The binder covers a mostly helical surface of a bacterial DUF1993 domain-containing protein, where a small hydrophobic patch lies among arginines, glutamates and serines. It is an 82-residue minibinder that meets this surface with its first two helices.

Target sequence: MSITLYEASVPALNRMLRSLGHLLQQGALHAQREGLRPGALLEKRLAPDMFPLARQVEIVVSGAKGCGARLSGRLAPEDTSWELAVFNRGDTASFGPLPTSFEQLQGLVEEALVQLRSLSPGEIAAGPTSISVAKRGEVRHFETHSFVLDYVLPNLYFHVTVVYALLRAAGVPLGKKDFEGAPAYRLQVTPLRQD

Starting binder sequence: MTPAERRREERRLRIFIALLFVRYTREFGVNPEFEALDERVMAAADLSAVRAAFADFKAFLARDPESRRFLERALRRFRRER

Modelled complex:
């Protein structure tokens, strides 16, 4: 039994975007509860040379949308738009205006969810067998399954984890389940019995 | 219906269902049963399968008066925004 390209991509992207949306909702509630301006959370960084929380969200959103657009063959190989960049940005010049509210970021996540959901299994199955991504005078060539499994998904999980960590460190009451989303498992409770 | 028309309608319906899901979650919160129905829509292979999965989606929303009214508002908007 094998997993299709669709099964390895769109559901995984969707799950992490939903988790990101949930994390942002919890961040917004915390900011409201504590009387914080949105910038108090949205501008936080793990290190001076790492992008702030708001940019981390944008990176996830563009990576998810950019992945879907490339898998479906909808995007020209030479496209360099920041809205569809797939984890290939190097500095702030690679972005548009900085988002300033949780509502704006939640809207970006929702838009990405809707765009991914417009893709069908057949459209992905008929898509390109290789992906090319430009970066600073070089072009990276992937087999499409490697693009998803070895590049997109690891980057996606990395950046969502950074958002989680920034919010958690700032005091937002988050646990691992807030990152994981709905259980991917079925529970079987084994009753303790005497004899 | 032509193959092109079917693909357009399938895309339009998948987008509507995604919007319905996002808005439902915003209004009512996360619901595991509804999430499972949404996963079936994602797994649907074609327009017929999307429509079948959507029928179950609508049946779920119709069980409770609040989510039923939510569905009715959304369907009116969907028909206007062809």
């Amino acid at each position: 039994m094998s997993i299709t390209l669709y099964e390895a991509s769109v559901p995984a992207l969707n799950r992490m975007l939903r988790s990101l949306g949930h994390l942002l909702q919890q961040g917004a509630l915390h900011a409201q509860r504590e009387g914080l301006r949105p910038g108090a959370l949205l501008e936080k960084r793990l290190a001076p040379d790492m992008f702030p929380l708001a940019r981390q969200v944008e990176i996830v959103v563009s990576g998810a949308k950019g992945c879907g657009a490339r898998l479906s063959g909808r995007l020209a190989p030479e496209d360099t738009s920041w809205e569809l960049a797939v984890f290939n940005r190097g500095d702030t010049a690679s972005f548009g205006p900085l988002p300033t509210s949780f509502e704006q970021l939640q809207g970006l996540v929702e838009e990405a969810l809707v765009q991914l959901r417009s893709l069908s299994p057949g459209e992905i199955a008929a898509g390109p067998t290789s992906i090319s991504v430009a970066k600073r005078g070089e072009v990276r060539h992937f087999e499409t399954h490697s693009f998803v499994l070895d590049y997109v998904l690891p980057n996606l999980y990395f950046h969502v984890t950074v958002v989680y960590a920034l919010l958690r460190a700032a005091g937002v009451p988050l646990g691992k389940k807030d990152f994981e989303g709905a259980p991917a498992y079925r529970l079987q409770v084994t009753p303790l019995r005497q004899d | 219906m032509t193959p092109a028309e079917r693909r357009r309608e399938e895309r339009r319906l998948r987008i509507f269902i995604a919007l319905l899901f996002v808005r439902y979650t915003r209004e009512f919160g996360v619901n595991p049963e509804f999430e499972a129905l949404d996963e079936r829509v994602m797994a649907a292979a074609d327009l017929s399968a999307v429509r079948a999965a959507f029928a179950d989606f609508k049946a779920f929303l119709a069980r409770d008066p609040e989510s039923r009214r939510f569905l009715e508002r959304a369907l009116r908007r969907f028909r206007r925004e062809r």

All structures and outcomes here are computed by a predictive model, and none is measured in a laboratory. Each trial makes one or more substitutions in the incumbent, the best binder so far, and is compared with it.

## Trial 1: position 10

Glu10, in binder helix 1, only grazes target Ser120. What does p.Glu10Tyr do?

The substitution is computed to be about neutral and is not kept. Tyr10 rests against Ser120, while binder Arg14 leaves that serine and hydrogen-bonds to the backbone of target Arg117 and Leu119. New contacts need not add up to a better design.

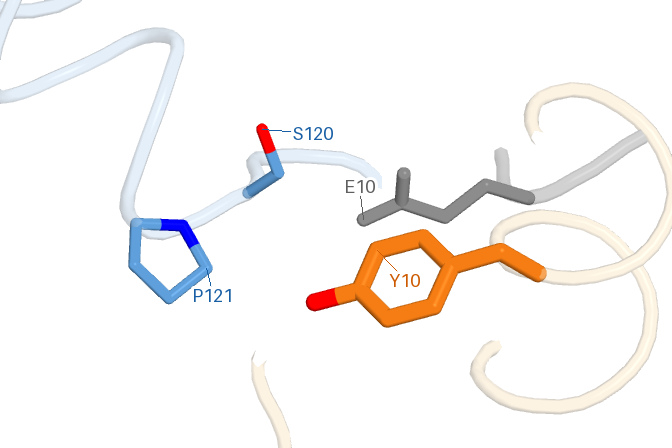
The p.Glu10Tyr site with target Ser120 and Pro121, showing the old side chain in gray, the new one in orange and target residues in blue. These views use one predicted model apiece and draw its polar contacts as dashes; the text counts only contacts that most of the models share.

## Trial 2: position 44

Ala44 sits in a binder loop, just brushing target Pro121. How does the bulkier p.Ala44Ile fare?

It underperforms in silico. Ile44 makes the same marginal contact, and binder Glu39 gains a salt bridge to target Arg18. These contacts do not explain the setback, and alanine stays.

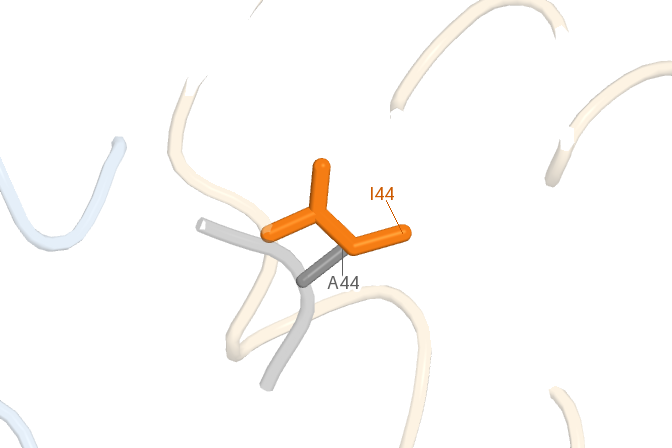
The p.Ala44Ile site, with no target residue near enough to be drawn.

## Trial 3: position 42

Met42, in binder helix 2, lies against target Asn14 and Arg117 and makes a backbone hydrogen bond to target Tyr6. What follows from p.Met42Gln?

The change is expected to hurt and is dropped. Gln42 keeps the Tyr6 and Arg117 contacts and trades packing against Asn14 for a hydrogen bond. That bond probably fails to repay the cost of taking a polar amide out of water.

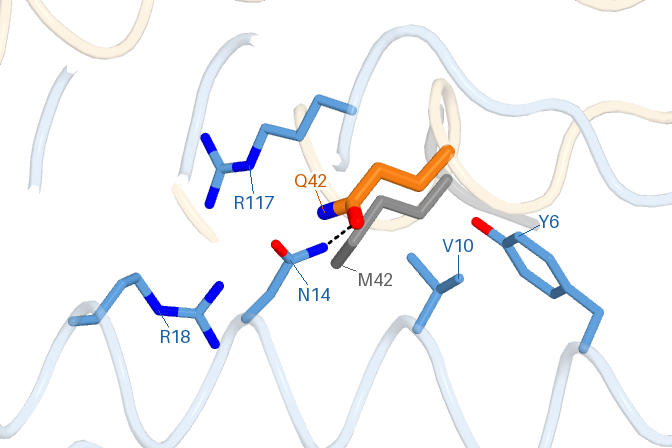
The p.Met42Gln site among target Tyr6, Val10, Asn14, Arg18 and Arg117.

## Trial 4: positions 11 and 19

In binder helix 1, Arg11 forms a salt bridge with target Glu123 while lying near the like charge of target Arg74, and Leu19 leans on target Val114. What is the joint effect of p.Arg11Ile and p.Leu19Ile?

The pair is computed to be unfavorable, so neither is retained. Ile11 merely skims target Ser118, Ile19 still meets Val114, and binder Glu39 pairs with target Arg15. Losing the arginine may cost more than relieving its repulsion saves, but the two substitutions cannot be separated.

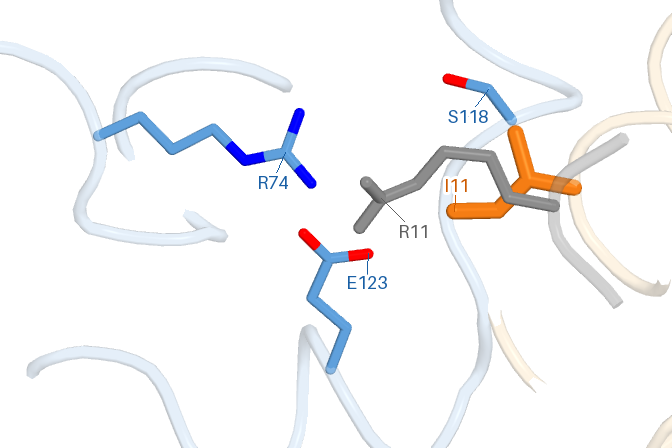
The p.Arg11Ile site with target Arg74, Ser118 and Glu123.

## Trial 5: positions 11 and 39

Binder Arg11 pairs with target Glu123, while Glu39 in helix 2 is only loosely in touch with target Arg15 and Arg18. What happens when p.Arg11Ala and p.Glu39Ala shorten both?

This variant underperforms the incumbent in silico and is set aside. Neither alanine holds a steady target contact, although binder Ile15 now reaches target Val114. The missing arginine is again a plausible cause, but removing an acid near two target arginines could contribute.

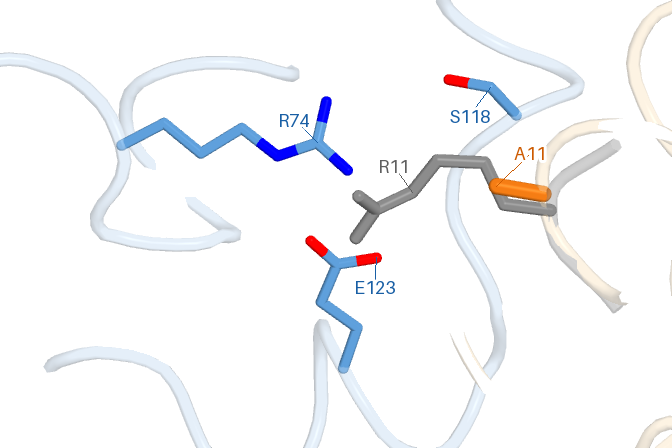
The p.Arg11Ala site with target Arg74, Ser118 and Glu123.

## Trial 6: positions 14 and 41

Arg14 in binder helix 1 lies across target Ser118 and Ser120, and Val41 in helix 2 just reaches target Arg117. How do p.Arg14Asn and p.Val41Trp fare together?

They are expected to hurt badly and are discarded. The model no longer places the binder with confidence, so no new contacts can be read. Asparagine may be too short, tryptophan too bulky, or both.

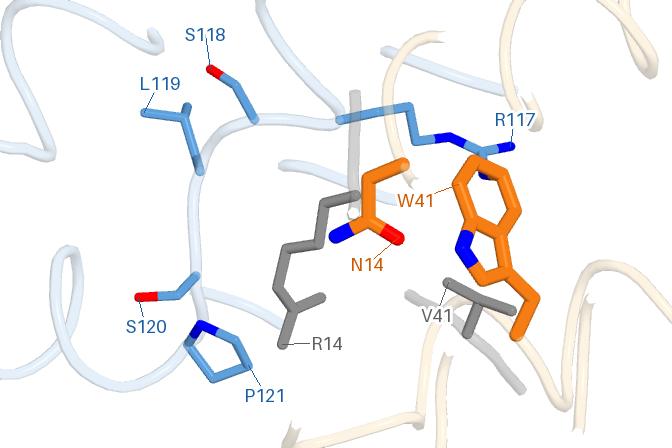
The p.Arg14Asn and p.Val41Trp sites beside target Arg117 through Pro121.

## Trial 7: position 14

What if binder Arg14, resting on target Ser118 and Ser120, is changed alone by p.Arg14His?

The result is computed to be strongly unfavorable, and arginine stays. His14 only grazes target Arg117, and the binder shifts. Its Ile15 gains contact with target Val114, and its Arg26 with target Gln25 and Gln106, but Ala18 leaves Val114 and Met42 loses its hydrogen bond to target Tyr6. The long arginine seems to help hold the binder in register, which would also fit the asparagine result.

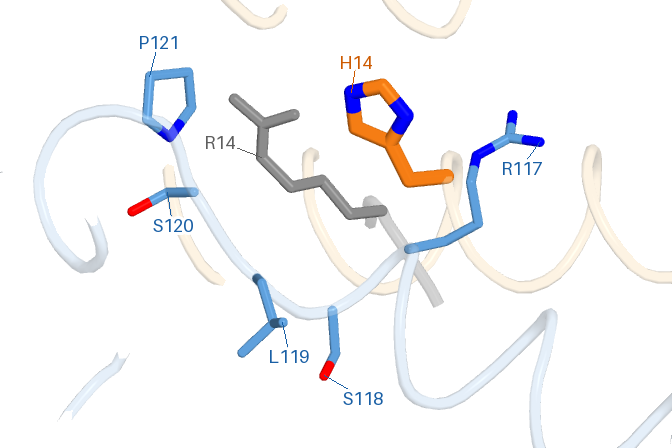
The p.Arg14His site beside target Arg117 through Pro121.

## Trial 8: position 19

Leu19 in binder helix 1 makes a hydrophobic contact with target Val114. What comes of adding a charge with p.Leu19Lys?

The variant outperforms in silico and becomes the incumbent. Lys19 still lies against Val114, while binder Val22 loses contact with target Leu113. Lysine's hydrocarbon stem may supply the packing while its charged tip stays in water, though the contacts alone do not explain the gain.

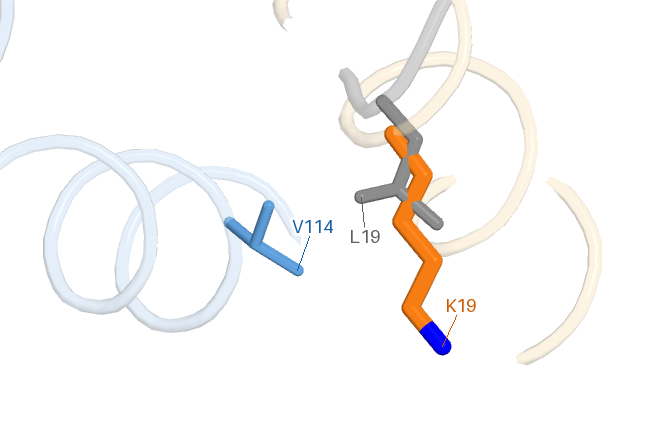
The p.Leu19Lys site with target Val114.

## Trial 9: positions 19 and 26

Binder Lys19 now covers target Val114, and Arg26, farther along helix 1, forms a salt bridge with target Glu110. What do p.Lys19Met and p.Arg26Asp do together?

They are computed to be highly unfavorable, and the incumbent stands. No reliable binding arrangement emerges. The charge reversal is the likelier cause, since it would set an acid opposite Glu110, but this trial also removes the lysine and isolates neither change.

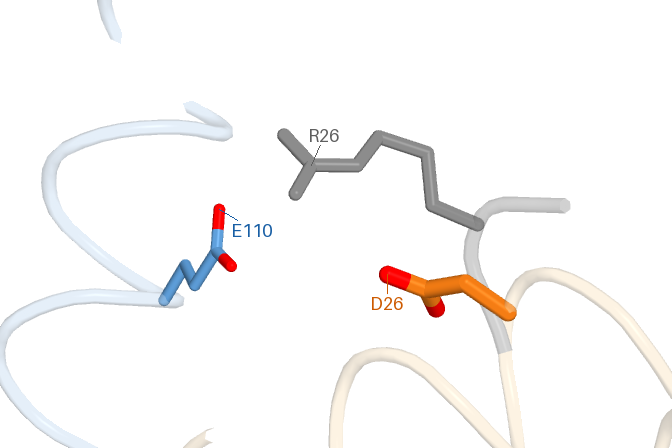
The p.Arg26Asp site with target Glu110.

## Trial 10: position 11

In the incumbent, binder Arg11 remains near target Arg74 but shows no salt bridge to target Glu123. How does p.Arg11Trp fare?

It underperforms by a wide margin in silico and is rejected. The binder's placement becomes uncertain, which suggests that a large, rigid ring suits this charged edge of the site poorly.

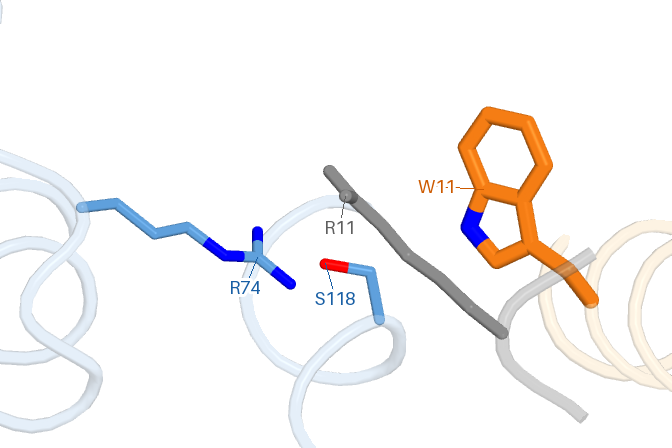
The p.Arg11Trp site with target Arg74 and Ser118.

## Trial 11: position 11

A small polar residue would also remove the like charge that binder Arg11 holds near target Arg74. What is the effect of p.Arg11Thr?

It is expected to hurt, so Arg11 remains. Thr11 makes only glancing contact with Arg74 and target Ser118. Variants carrying isoleucine, alanine, tryptophan and threonine have all fallen behind, so the position appears to favor a long, flexible, positive side chain, perhaps because target Glu123 is within reach.

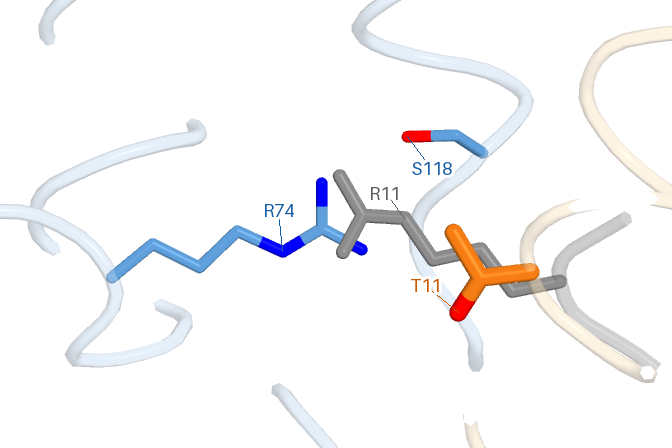
The p.Arg11Thr site with target Arg74 and Ser118.

## Trial 12: positions 10 and 21

In binder helix 1, Glu10 brushes target Ser120 and Phe21 presses against target Arg18. What results from p.Glu10Gly with p.Phe21Gln?

The combination is computed to be unfavorable and is not adopted. Gly10 has no lasting target contact, and Gln21 still meets Arg18. An amide may be a poorer partner for arginine than an aromatic face, or glycine may loosen the helix at this point.

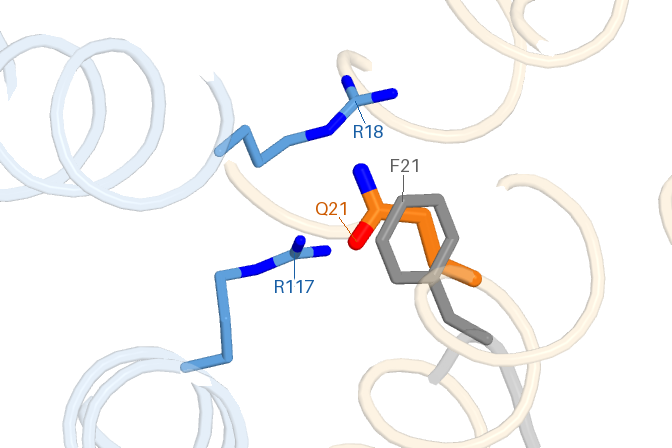
The p.Phe21Gln site with target Arg18 and Arg117.

## Trial 13: positions 35 and 70

Glu35 in binder helix 2 forms a salt bridge with target Arg18, whereas Phe70 in helix 4 has no steady contact with the target. How do p.Glu35Asp and p.Phe70Met fare?

Together they are expected to help, and both enter the incumbent. Asp35 keeps the salt bridge, Met70 stays off the interface, and binder Arg11 now rests against target Arg74. The shorter acid may give up less freedom on pairing, or methionine may adjust the binder's own packing. Neither can be credited alone.

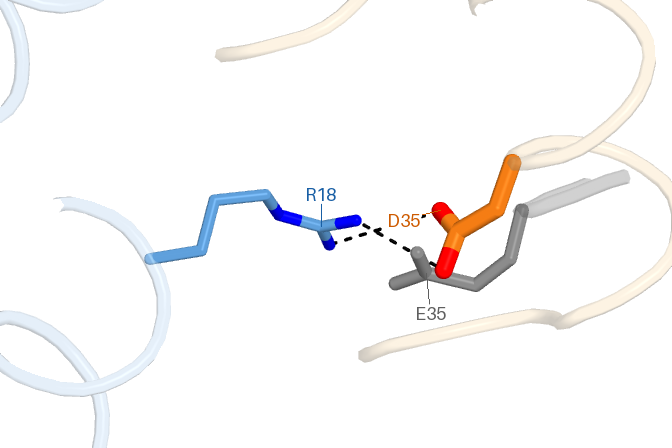
The p.Glu35Asp site with target Arg18.

## Trial 14: positions 21 and 44

Binder Phe21 now lies against both Arg18 and Arg117 of the target, and loop residue Ala44 skims target Pro121. What do p.Phe21Asp and p.Ala44Met bring?

In silico the pair underperforms, leaving the incumbent in place. Asp21 forms salt bridges to both arginines, and binder Asp38 adds one to Arg18. Met44 remains marginal, and binder Arg11 loses its packing against target Arg74. Exposed salt bridges may be worth less than aromatic packing, but enlarging position 44 could also be responsible.

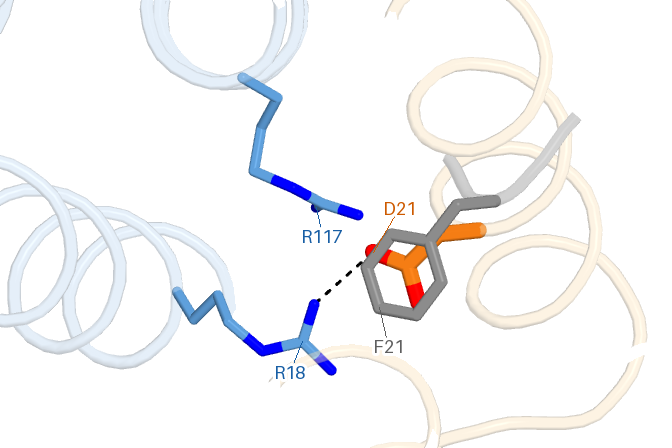
The p.Phe21Asp site with target Arg18 and Arg117.

## Trial 15: position 44

Binder Ala44 still only brushes target Pro121, but the incumbent has changed since trial 2. How does p.Ala44Ile fare in this setting?

Here it is computed to be strongly unfavorable and is again dropped. Ile44 hardly engages Pro121, and binder Arg11 no longer rests on target Arg74. So small a change in contacts does not account for so large a loss. The loop may need a shape that larger side chains disfavor.

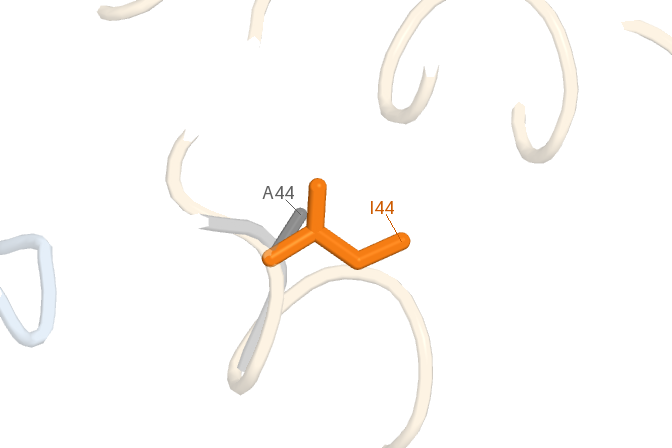
The p.Ala44Ile site, with no target residue close enough to appear.

## Trial 16: position 38

Asp38 in binder helix 2 forms a salt bridge with target Arg117. What does p.Asp38Pro do?

The substitution is expected to hurt and is not carried forward. Pro38 has no steady target contact, binder Phe21 loses target Arg18, and binder Met42 gains target Val10. Proline removes both the charge and a backbone hydrogen-bond donor, so the lost bridge and a disturbed helix may each contribute.

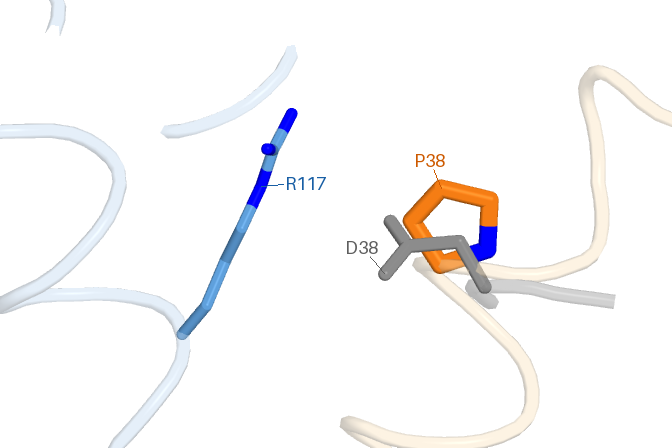
The p.Asp38Pro site with target Arg117.

## Trial 17: position 43

Ala43, at the end of binder helix 2, lightly touches target Tyr6 and Pro121. What is the effect of p.Ala43Ser?

The variant is about level with the incumbent in silico, so alanine stays. Ser43 makes the same faint contacts, and its hydroxyl apparently finds neither a partner nor an obstacle.

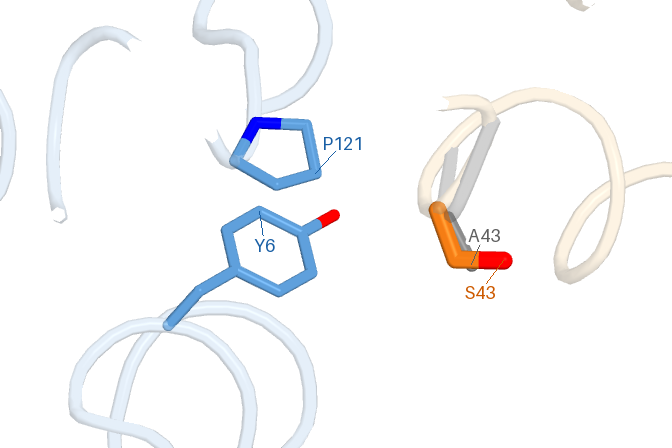
The p.Ala43Ser site with target Tyr6 and Pro121.

## Trial 18: position 18

Ala18 in binder helix 1 sits against target Val114 and Arg117. What happens when p.Ala18Gly removes its methyl group?

The change is computed to be favorable and joins the incumbent. Gly18 only grazes those two residues, while binder Val22 gains contact with Val114. Glycine usually costs helix stability, but here the extra room may let the helix settle more closely onto the target.

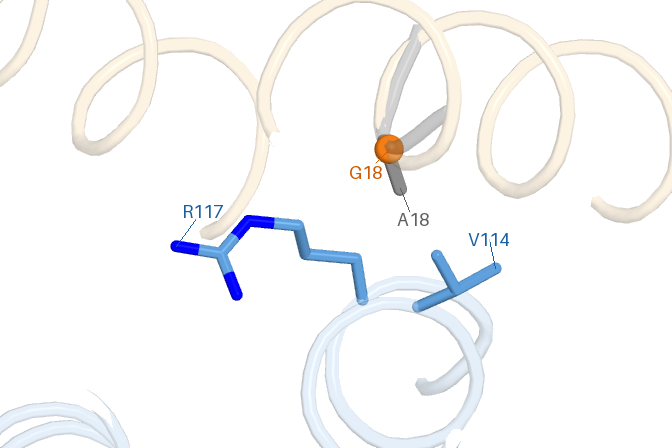
The p.Ala18Gly site with target Val114 and Arg117.

## The design and its target

The overall best design carries p.Ala18Gly, p.Leu19Lys, p.Glu35Asp and p.Phe70Met. It far outperforms the starting binder in silico, and its interface is predicted with confidence.

Final binder sequence: MTPAERRREERRLRIFIGKLFVRYTREFGVNPEFDALDERVMAAADLSAVRAAFADFKAFLARDPESRRMLERALRRFRRER

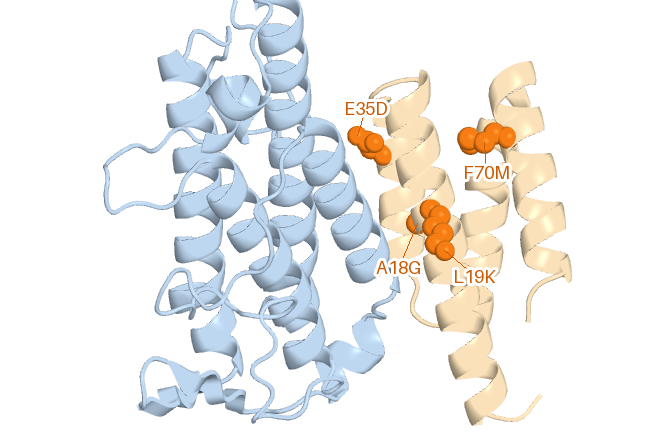
The whole final complex, with the target in pale blue, the binder in pale orange and side chains that differ from the start as orange spheres.

The predictions favor a binder whose first helix lies close along the target's hydrophobic patch. Glycine is preferred to alanine at binder position 18 and lysine to leucine at 19, with Val22 covering target Leu113 and Val114 and Ile15 resting on target Ser118. Binder arginines flank this center: Arg11 pairs with target Glu123, Arg14 spans target Ser118 and Ser120, and Arg26 pairs with target Glu110. Single substitutions support the first two arginines, while the case for Arg26 rests on a paired change.

Around target Arg18 and Arg117, the favored arrangement is an aromatic ring at binder position 21, also tested only in pairs, backed by acids at 35 and 38. Methionine is preferred to glutamine at binder position 42, and a small alanine suits the loop at 44.

The predictions argue against shortening the flanking arginines or swapping them for rings, putting an acid opposite target Glu110, placing proline at binder position 38, and enlarging position 44. They also give no reason to pursue extra hydrogen bonds or salt bridges for their own sake, since several variants gain them and still fall behind.